Designing a nanobody against a Clostridium TrkA-N domain protein

The target is a TrkA-N domain-containing protein from Clostridium, possibly just one domain of it. The site is a helical stretch and its neighbouring loops, and the binder is a 113-residue nanobody.

Target: MYNAIIGTGIFTKLLIENFIESNKNIILISNKDDLEKFKNDTSIIKKSLDIKNSKLIRYEILSKNYSKTIIYTDNDMLTLMLAESLKDIDNIYAIFNSKSINKLVTSNCNCLFIDEIFKKYFNEEIL

Starting nanobody: QVQLQESGGGLVQAGGSLRLSCAASGNTFEDYDYGWYRQAPGKEREFVAAILETGITVYADSVKGRFTISRDNAKNTVYLQMNSLKPEDTAVYYCASDLGKYWGQGTQVTVSS

A model of the two together, with the target as the first chain:
Amino acid sequence: MYNAIIGTGIFTKLLIENFIESNKNIILISNKDDLEKFKNDTSIIKKSLDIKNSKLIRYEILSKNYSKTIIYTDNDMLTLMLAESLKDIDNIYAIFNSKSINKLVTSNCNCLFIDEIFKKYFNEEIL
Amino acid sequence: QVQLQESGGGLVQAGGSLRLSCAASGNTFEDYDYGWYRQAPGKEREFVAAILETGITVYADSVKGRFTISRDNAKNTVYLQMNSLKPEDTAVYYCASDLGKYWGQGTQVTVSS
Repeated sequence: MYNAIIGTGIFTKLLIENFIESNKNIILISNKDDLEKFKNDTSIIKKSLDIKNSKLIRYEILSKNYSKTIIYTDNDMLTLMLAESLKDIDNIYAIFNSKSINKLVTSNCNCLFIDEIFKKYFNEEIL
Repeated sequence: QVQLQESGGGLVQAGGSLRLSCAASGNTFEDYDYGWYRQAPGKEREFVAAILETGITVYADSVKGRFTISRDNAKNTVYLQMNSLKPEDTAVYYCASDLGKYWGQGTQVTVSS
């Protein structure tokens, strides 16, 4: 059973490491240029798809039985577009860089906001 | 607005072939994606295949290599060629457009052993 990560961002390597350390299988789905940055990572399956094509991504998810699907890109508007197109599918998680995007979210999702998480952790551990 | 009419369902022996057709009416056929879904008795409806306006095709793993989706923009028609049919393929098959916004009424496919 595979977990899917759609897109890439600055924390993608960390996400992959966490799944691998948990003995979870990963497929990384992104544009060809994004995947080139991971060409030496032989521990994961990589699939090149145009992630700006939300219909294509939705059909990819429908065609497979992924355990979890993580949407994480370096563009919160793209992440939002993909999350909205998958809003009726179970086990979809969206990771956004900024909490400010939350006011544009029109559906319940399993949403994480990196800046909010960092702020909470910083306040609890350093301040 | 799009209306979808499926045809071509029926009874077929295992190992046989069947071709479903989905005639679309309305306008802008070439601008839309189309898909086939199926629902067996007592089961949730599941994705079978899709063809995007660009011609890109996507298949569920359970049908890959056996089914072929195609479109004929001149006839405003989407086809599902089903080969090597199995009893597990028995279901009502639905044509859909715009990721399930528009649905046909369904056509029954029954595969006997």

Every structure and outcome here is computed by a model that predicts and judges the interface; none is measured.

At the start, binder Asp33, Phe47, Ala50, Leu52, Val58 and Leu99 surround target Tyr59. Binder Asp33 and Asp98 form salt bridges with target Lys55, as does binder Asp61 with target Lys64. Numbering runs sequentially along each chain, without an antibody scheme. All mutations are in the binder, and each variant is made from, and compared with, the best design so far.

1. What does L52Y+V58R+Y59S do? Prediction: affinity falls sharply, and the model cannot place the binder reliably. In CDR2, Leu52 and Val58 lie against target Tyr59, while the binder's own Tyr59 grazes target Ser63. A bulky ring and a charged arginine may suit this hydrophobic patch poorly.

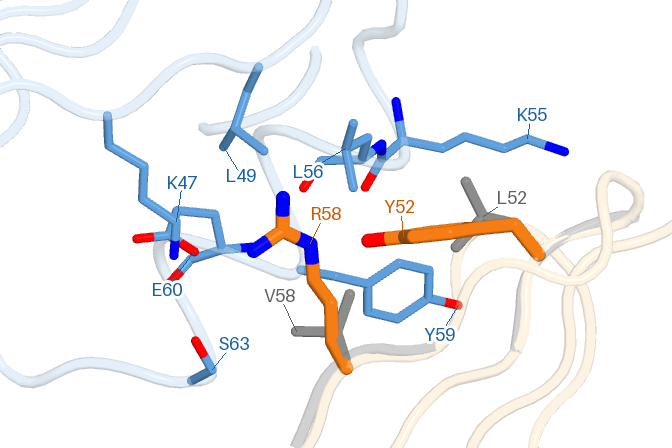
V58R and L52Y overlaid on the earlier pose near target Leu56 and Tyr59, with old side chains gray, new ones orange and target residues blue. Dashes in these pictures mark polar contacts in a single prediction; only those that persist from model to model count as bonds in the text.

2. How does G35P+T54D+G100N fare? Prediction: it outperforms the start in silico and is carried forward. Three positions without stable contacts now reach the target: Pro35 in CDR1 rests on target Tyr59, Asp54 brushes target Asn53, and Asn100 in CDR3 skims target Arg58 and Asp88. Binder Leu52 gains target Lys55, while Leu99 loses target Lys55 and Tyr59. Proline's nonpolar ring may help, but its effect is not isolated.

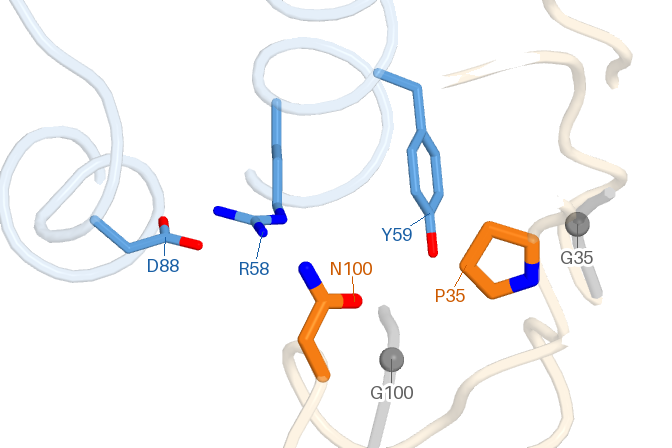
G35P and G100N with target Arg58, Tyr59 and Asp88.

3. What about A50I+D54N+Y59I? Prediction: the variant is less likely to bind, by the model. All three positions keep their partners, but binder Asp33 no longer lies against target Tyr59. The larger Ile50 may crowd that ring.

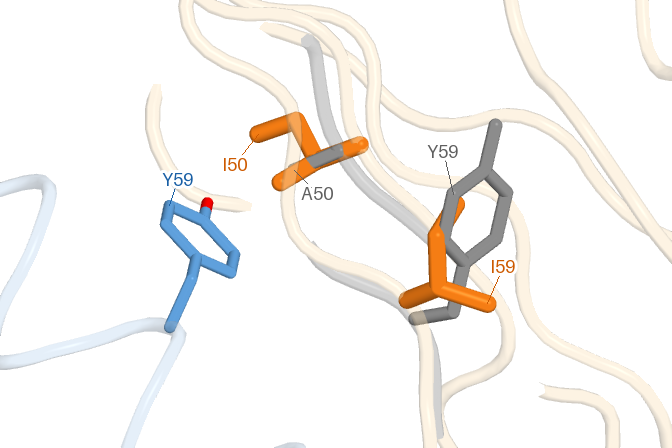
A50I and Y59I with target Tyr59.

4. Where does P35L+A50D+L52R+L99P lead? Prediction: it underperforms badly in silico, with no dependable docking. Charges replace nonpolar Ala50 and Leu52 beside target Tyr59, which is probably costly. Binder Pro35, on the same ring, and Leu99, on target Arg58, also change shape.

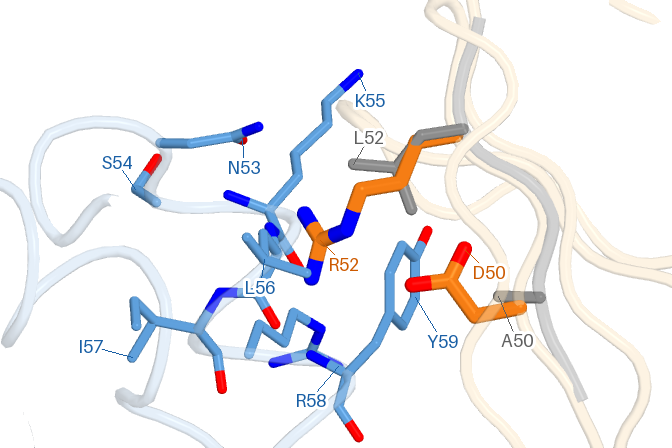
L52R and A50D overlaid on the earlier pose near target Lys55, Leu56 and Tyr59.

5. What is the effect of A50I+I56P+Y59H? Prediction: affinity drops steeply, and the binder's placement is uncertain. Binder Ile56 and Tyr59 touch target Leu56 and Ser63 only lightly. Proline might distort CDR2, adding to any crowding from Ile50.

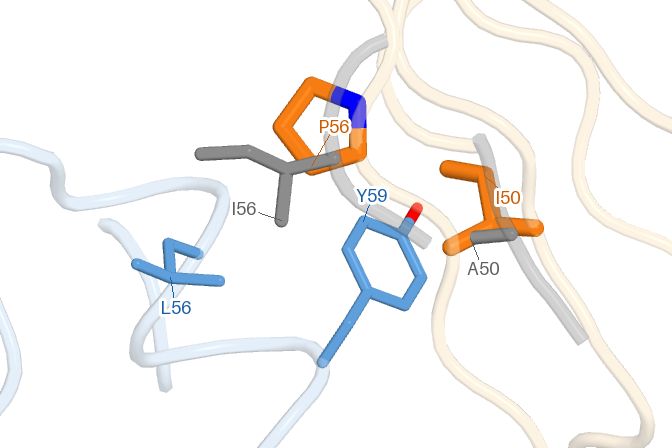
A50I and I56P with target Leu56 and Tyr59.

6. How does D33N+P35E+L52N compare? Prediction: it is far less likely to bind, and no reliable complex emerges. Neutral Asn33 cannot keep the salt bridge to target Lys55, and polar groups replace two nonpolar neighbours of target Tyr59. Either change could hurt.

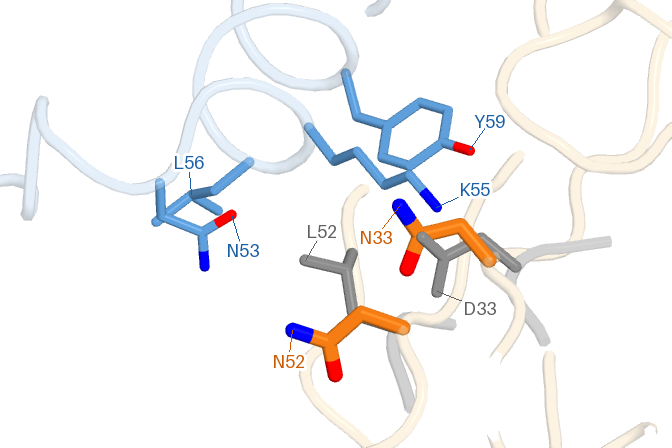
L52N and D33N overlaid on the earlier pose near target Lys55, Leu56 and Tyr59.

7. What follows from E30Q+V58L+Y59Q+N100R? Prediction: a large fall in affinity, with the binding geometry unresolved. Binder Glu30 has no lasting contact to lose, but Leu58 reshapes a contact with target Tyr59, and Gln59 removes a binder aromatic ring. Arg100 may be repelled by target Arg58, despite target Asp88 nearby.

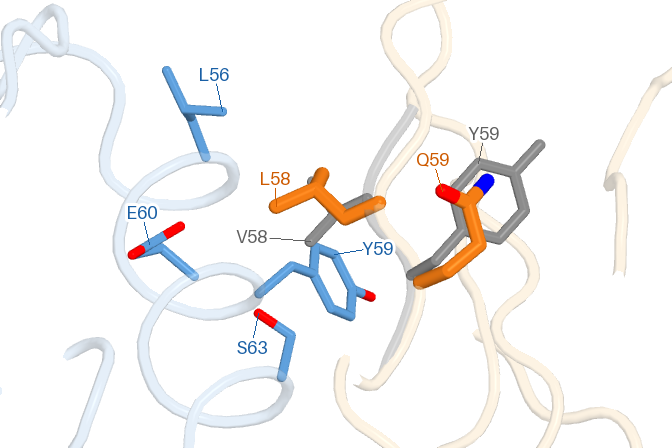
V58L and Y59Q with target Leu56, Tyr59 and Ser63.

8. And D33N+A50I+V58G+N100R? Prediction: the variant does much worse in silico and finds no convincing position. It gives up the charge facing target Lys55, and Gly58 has no side chain to cover target Tyr59. Ile50 and Arg100 bring the same possible crowding and repulsion as before.

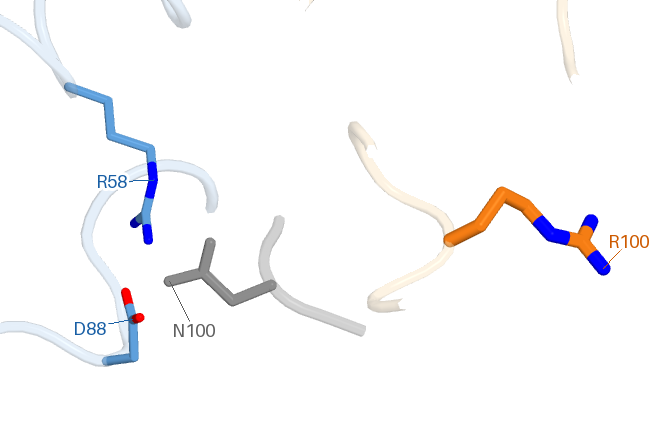
N100R overlaid on the earlier pose near target Arg58 and Asp88.

9. What does D31T+Y32N+L99M change? Prediction: affinity rises, and this becomes the best design so far. Met99 keeps leucine's contact with target Arg58 and adds target Ser85, perhaps through its longer, more flexible side chain. Binder positions 31 and 32 show no consistent contact before or after, though they could contribute indirectly.

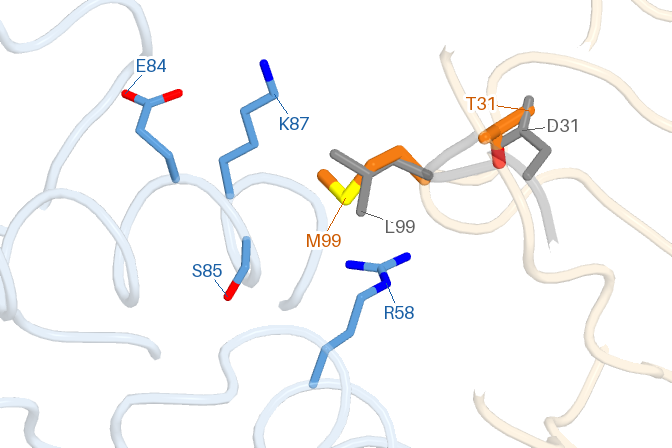
L99M and D31T with target Arg58 and Ser85.

10. How does the model judge D33Y+L52S+I56T? Prediction: binding is much less likely, and the modelled arrangement is unreliable. Tyr33 replaces the acid facing target Lys55 with a large ring. Ser52 and Thr56 shrink the hydrophobic surface offered to target Leu56, probably compounding the loss.

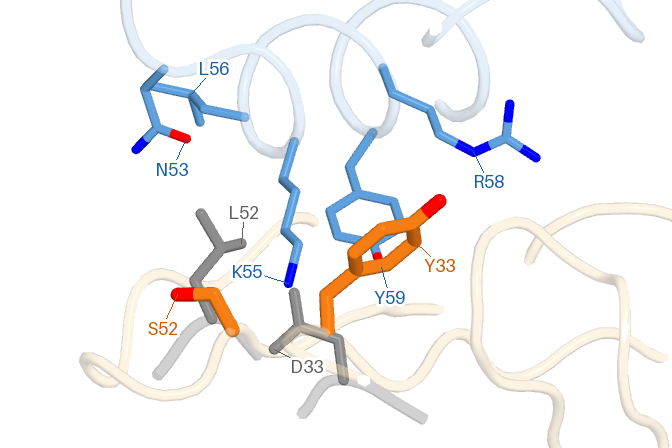
D33Y and L52S overlaid on the earlier pose near target Lys55, Leu56 and Tyr59.

11. What comes of D33S+A50V+D98N+N100S? Prediction: it underperforms by a wide margin, without a trustworthy fit. Binder Asp98 no longer holds a stable contact at this stage, so losing Asp33's salt bridge to target Lys55 is a likelier cause. Val50 also adds bulk beside target Tyr59, and Ser100 shortens the reach toward target Asp88.

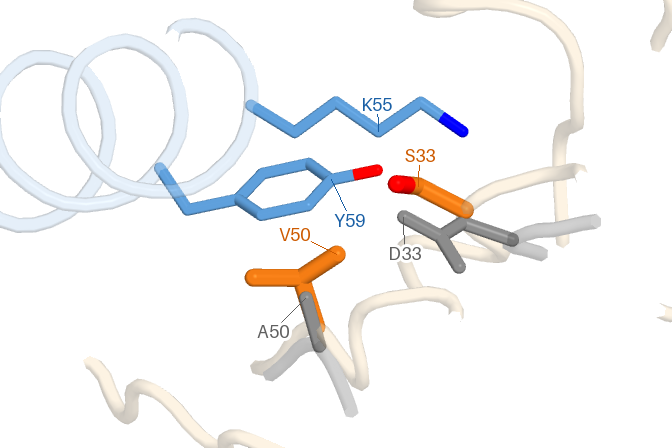
D33S and A50V overlaid on the earlier pose near target Lys55 and Tyr59.

12. What happens with P35G+D54T+N100S? Prediction: affinity falls. Restoring Gly35 and Thr54 removes their contacts with target Tyr59 and Asn53, and Ser100 grazes target Arg58 but misses Asp88. Binder Met99 trades target Ser85 for Lys55. This supports the value of variant 2's mutations as a group.

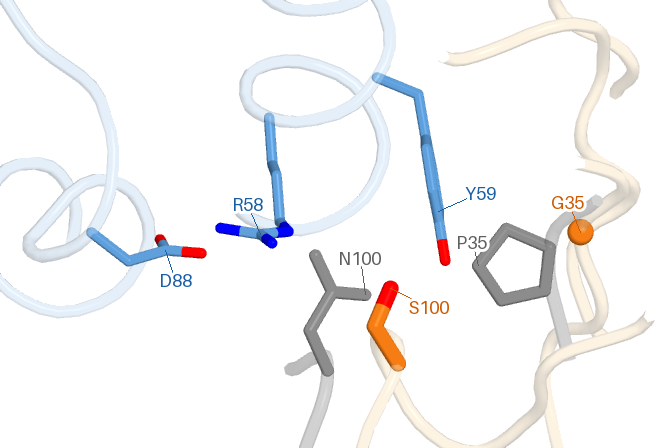
N100S and P35G with target Arg58, Tyr59 and Asp88.

13. How does Y34F+L52I+V58I perform? Prediction: it is about level in silico, so the best design so far stays. Ile58 adds target Leu56 to its contact with target Tyr59, while Ile52 keeps both but loses target Lys55. Gain and loss may cancel. Binder position 34 stays off the interface.

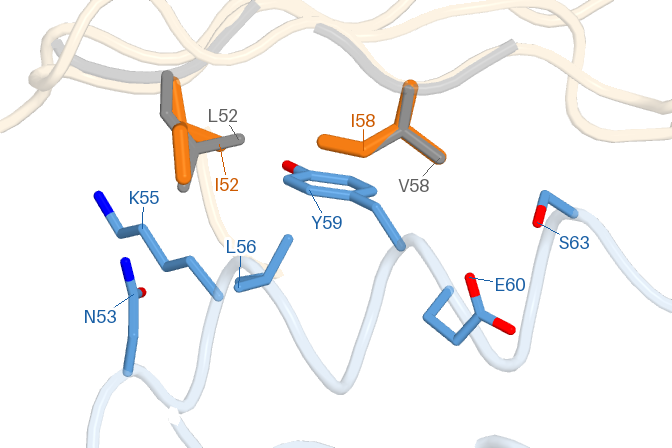
L52I and V58I with target Lys55, Leu56 and Tyr59.

14. What about P35T+V58I+Y59L+D98N? Prediction: the variant is less likely to bind. Thr35 keeps contact with target Tyr59 and adds a hydrogen bond to it, and binder Ile58 and Leu59 keep their predecessors' partners. Binder Asp61 gains a backbone hydrogen bond with target Ser63, and Met99 reaches target Lys55. These contacts do not explain the decline.

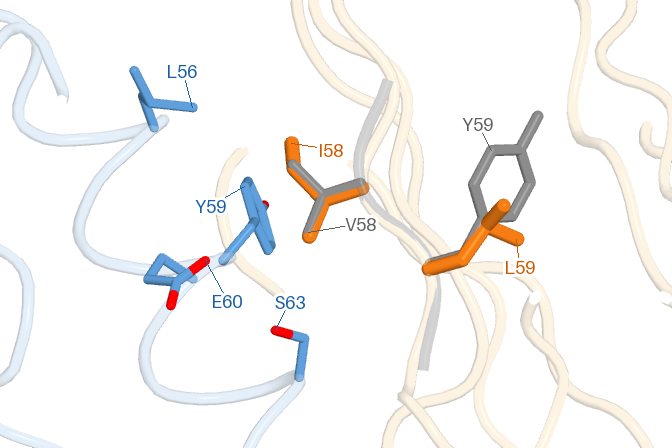
V58I and Y59L with target Leu56, Tyr59 and Ser63.

15. What does T28N+L52I+G55D+V58I do? Prediction: affinity rises, and the variant is carried forward. Ile58 again spans target Leu56 and Tyr59, and this time Ile52 keeps target Lys55 too. Binder Asn28 and Asp55 make no persistent contacts. Since the same isoleucines give no gain in variant 13, their benefit, if any, seems to depend on the surrounding residues.

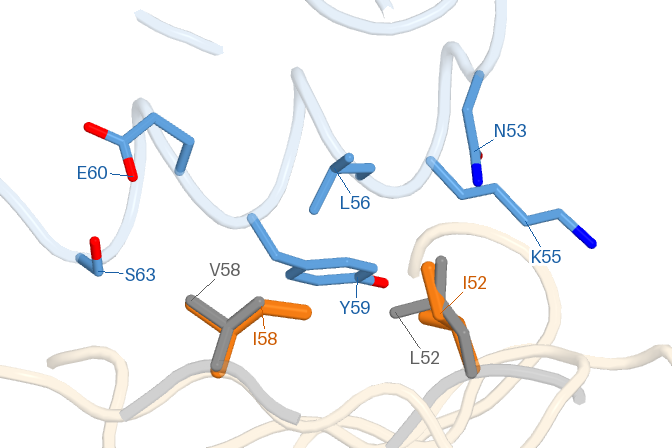
L52I and V58I with target Lys55, Leu56 and Tyr59.

16. How does I52N+I58S+Y59R fare? Prediction: it is far less likely to bind, and the model settles on no clear orientation. Both isoleucines covering target Leu56 and Tyr59 become polar, probably dismantling the hydrophobic contact. Arg59 also puts a charge near target Ser63.

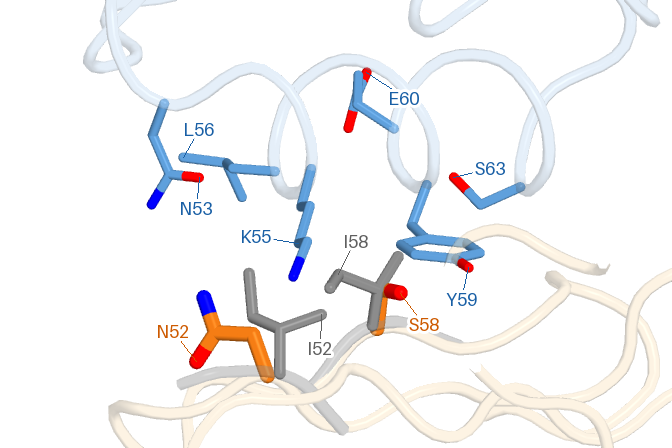
I58S and I52N overlaid on the earlier pose near target Lys55, Leu56 and Tyr59.

17. What results from T31S+D33N+I58V+Y59L? Prediction: affinity falls sharply. Ser31 keeps a backbone hydrogen bond to target Lys55 that Thr31 makes in the best design so far. Asn33, however, only brushes target Lys55 and Tyr59, losing the salt bridge and a hydrogen bond, which is plausibly the main cost. Val58 loses target Leu56, Leu59 still grazes target Ser63, and binder Lys64 approaches the like-charged target Lys47.

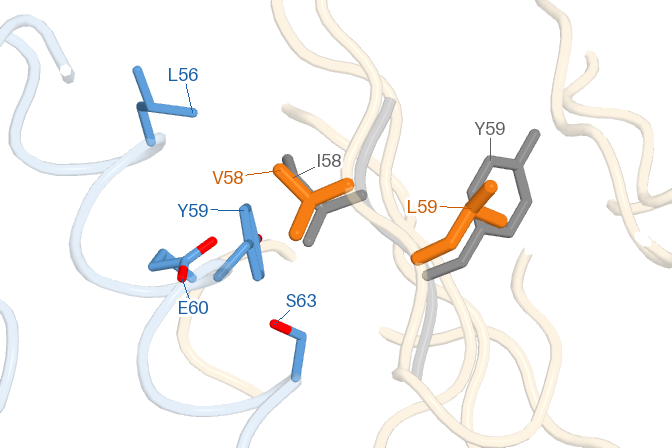
I58V and Y59L with target Leu56, Tyr59 and Ser63.

The best design overall is variant 15, which accumulates the mutations of variants 2, 9 and 15. It far outperforms the start in silico, and the model is confident of its interface.

Final nanobody: QVQLQESGGGLVQAGGSLRLSCAASGNNFETNDYPWYRQAPGKEREFVAAIIEDDITIYADSVKGRFTISRDNAKNTVYLQMNSLKPEDTAVYYCASDMNKYWGQGTQVTVSS

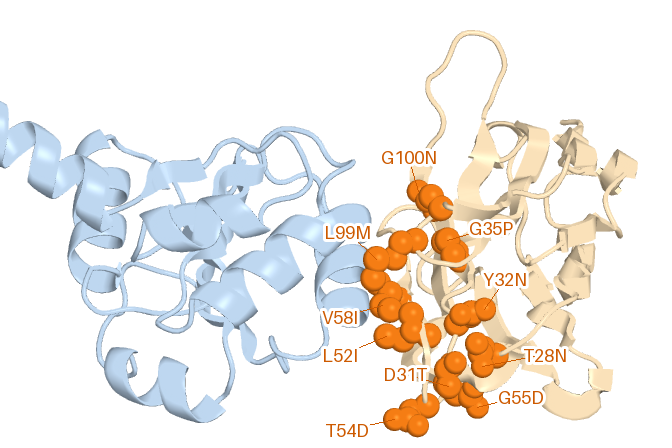
The final complex, with the target pale blue, the binder pale orange and side chains that differ from the start as orange spheres.

What does this target want? The predictions favor a close nonpolar surround for target Tyr59: proline at binder position 35, Phe47, a small alanine at 50, and leucine or isoleucine at 52 with valine or isoleucine at 58. The final isoleucines both cover target Leu56 as well. The predictions also favor aspartate at 33, pairing with target Lys55 and hydrogen-bonding to target Tyr59. At the edges, binder Met99 meets target Arg58 and Ser85, and Asp61 pairs with target Lys64. Binder Phe47 and Asp61 are never varied, so their importance rests on contacts alone.

The predictions disfavor removing the acid at binder position 33, enlarging Ala50, and placing polar or charged side chains at 52 or 58. Every variant that replaces binder Tyr59 or Asn100 also underperforms in silico, despite their light contacts. Because mutations always come in groups, these preferences are inferred from recurring patterns.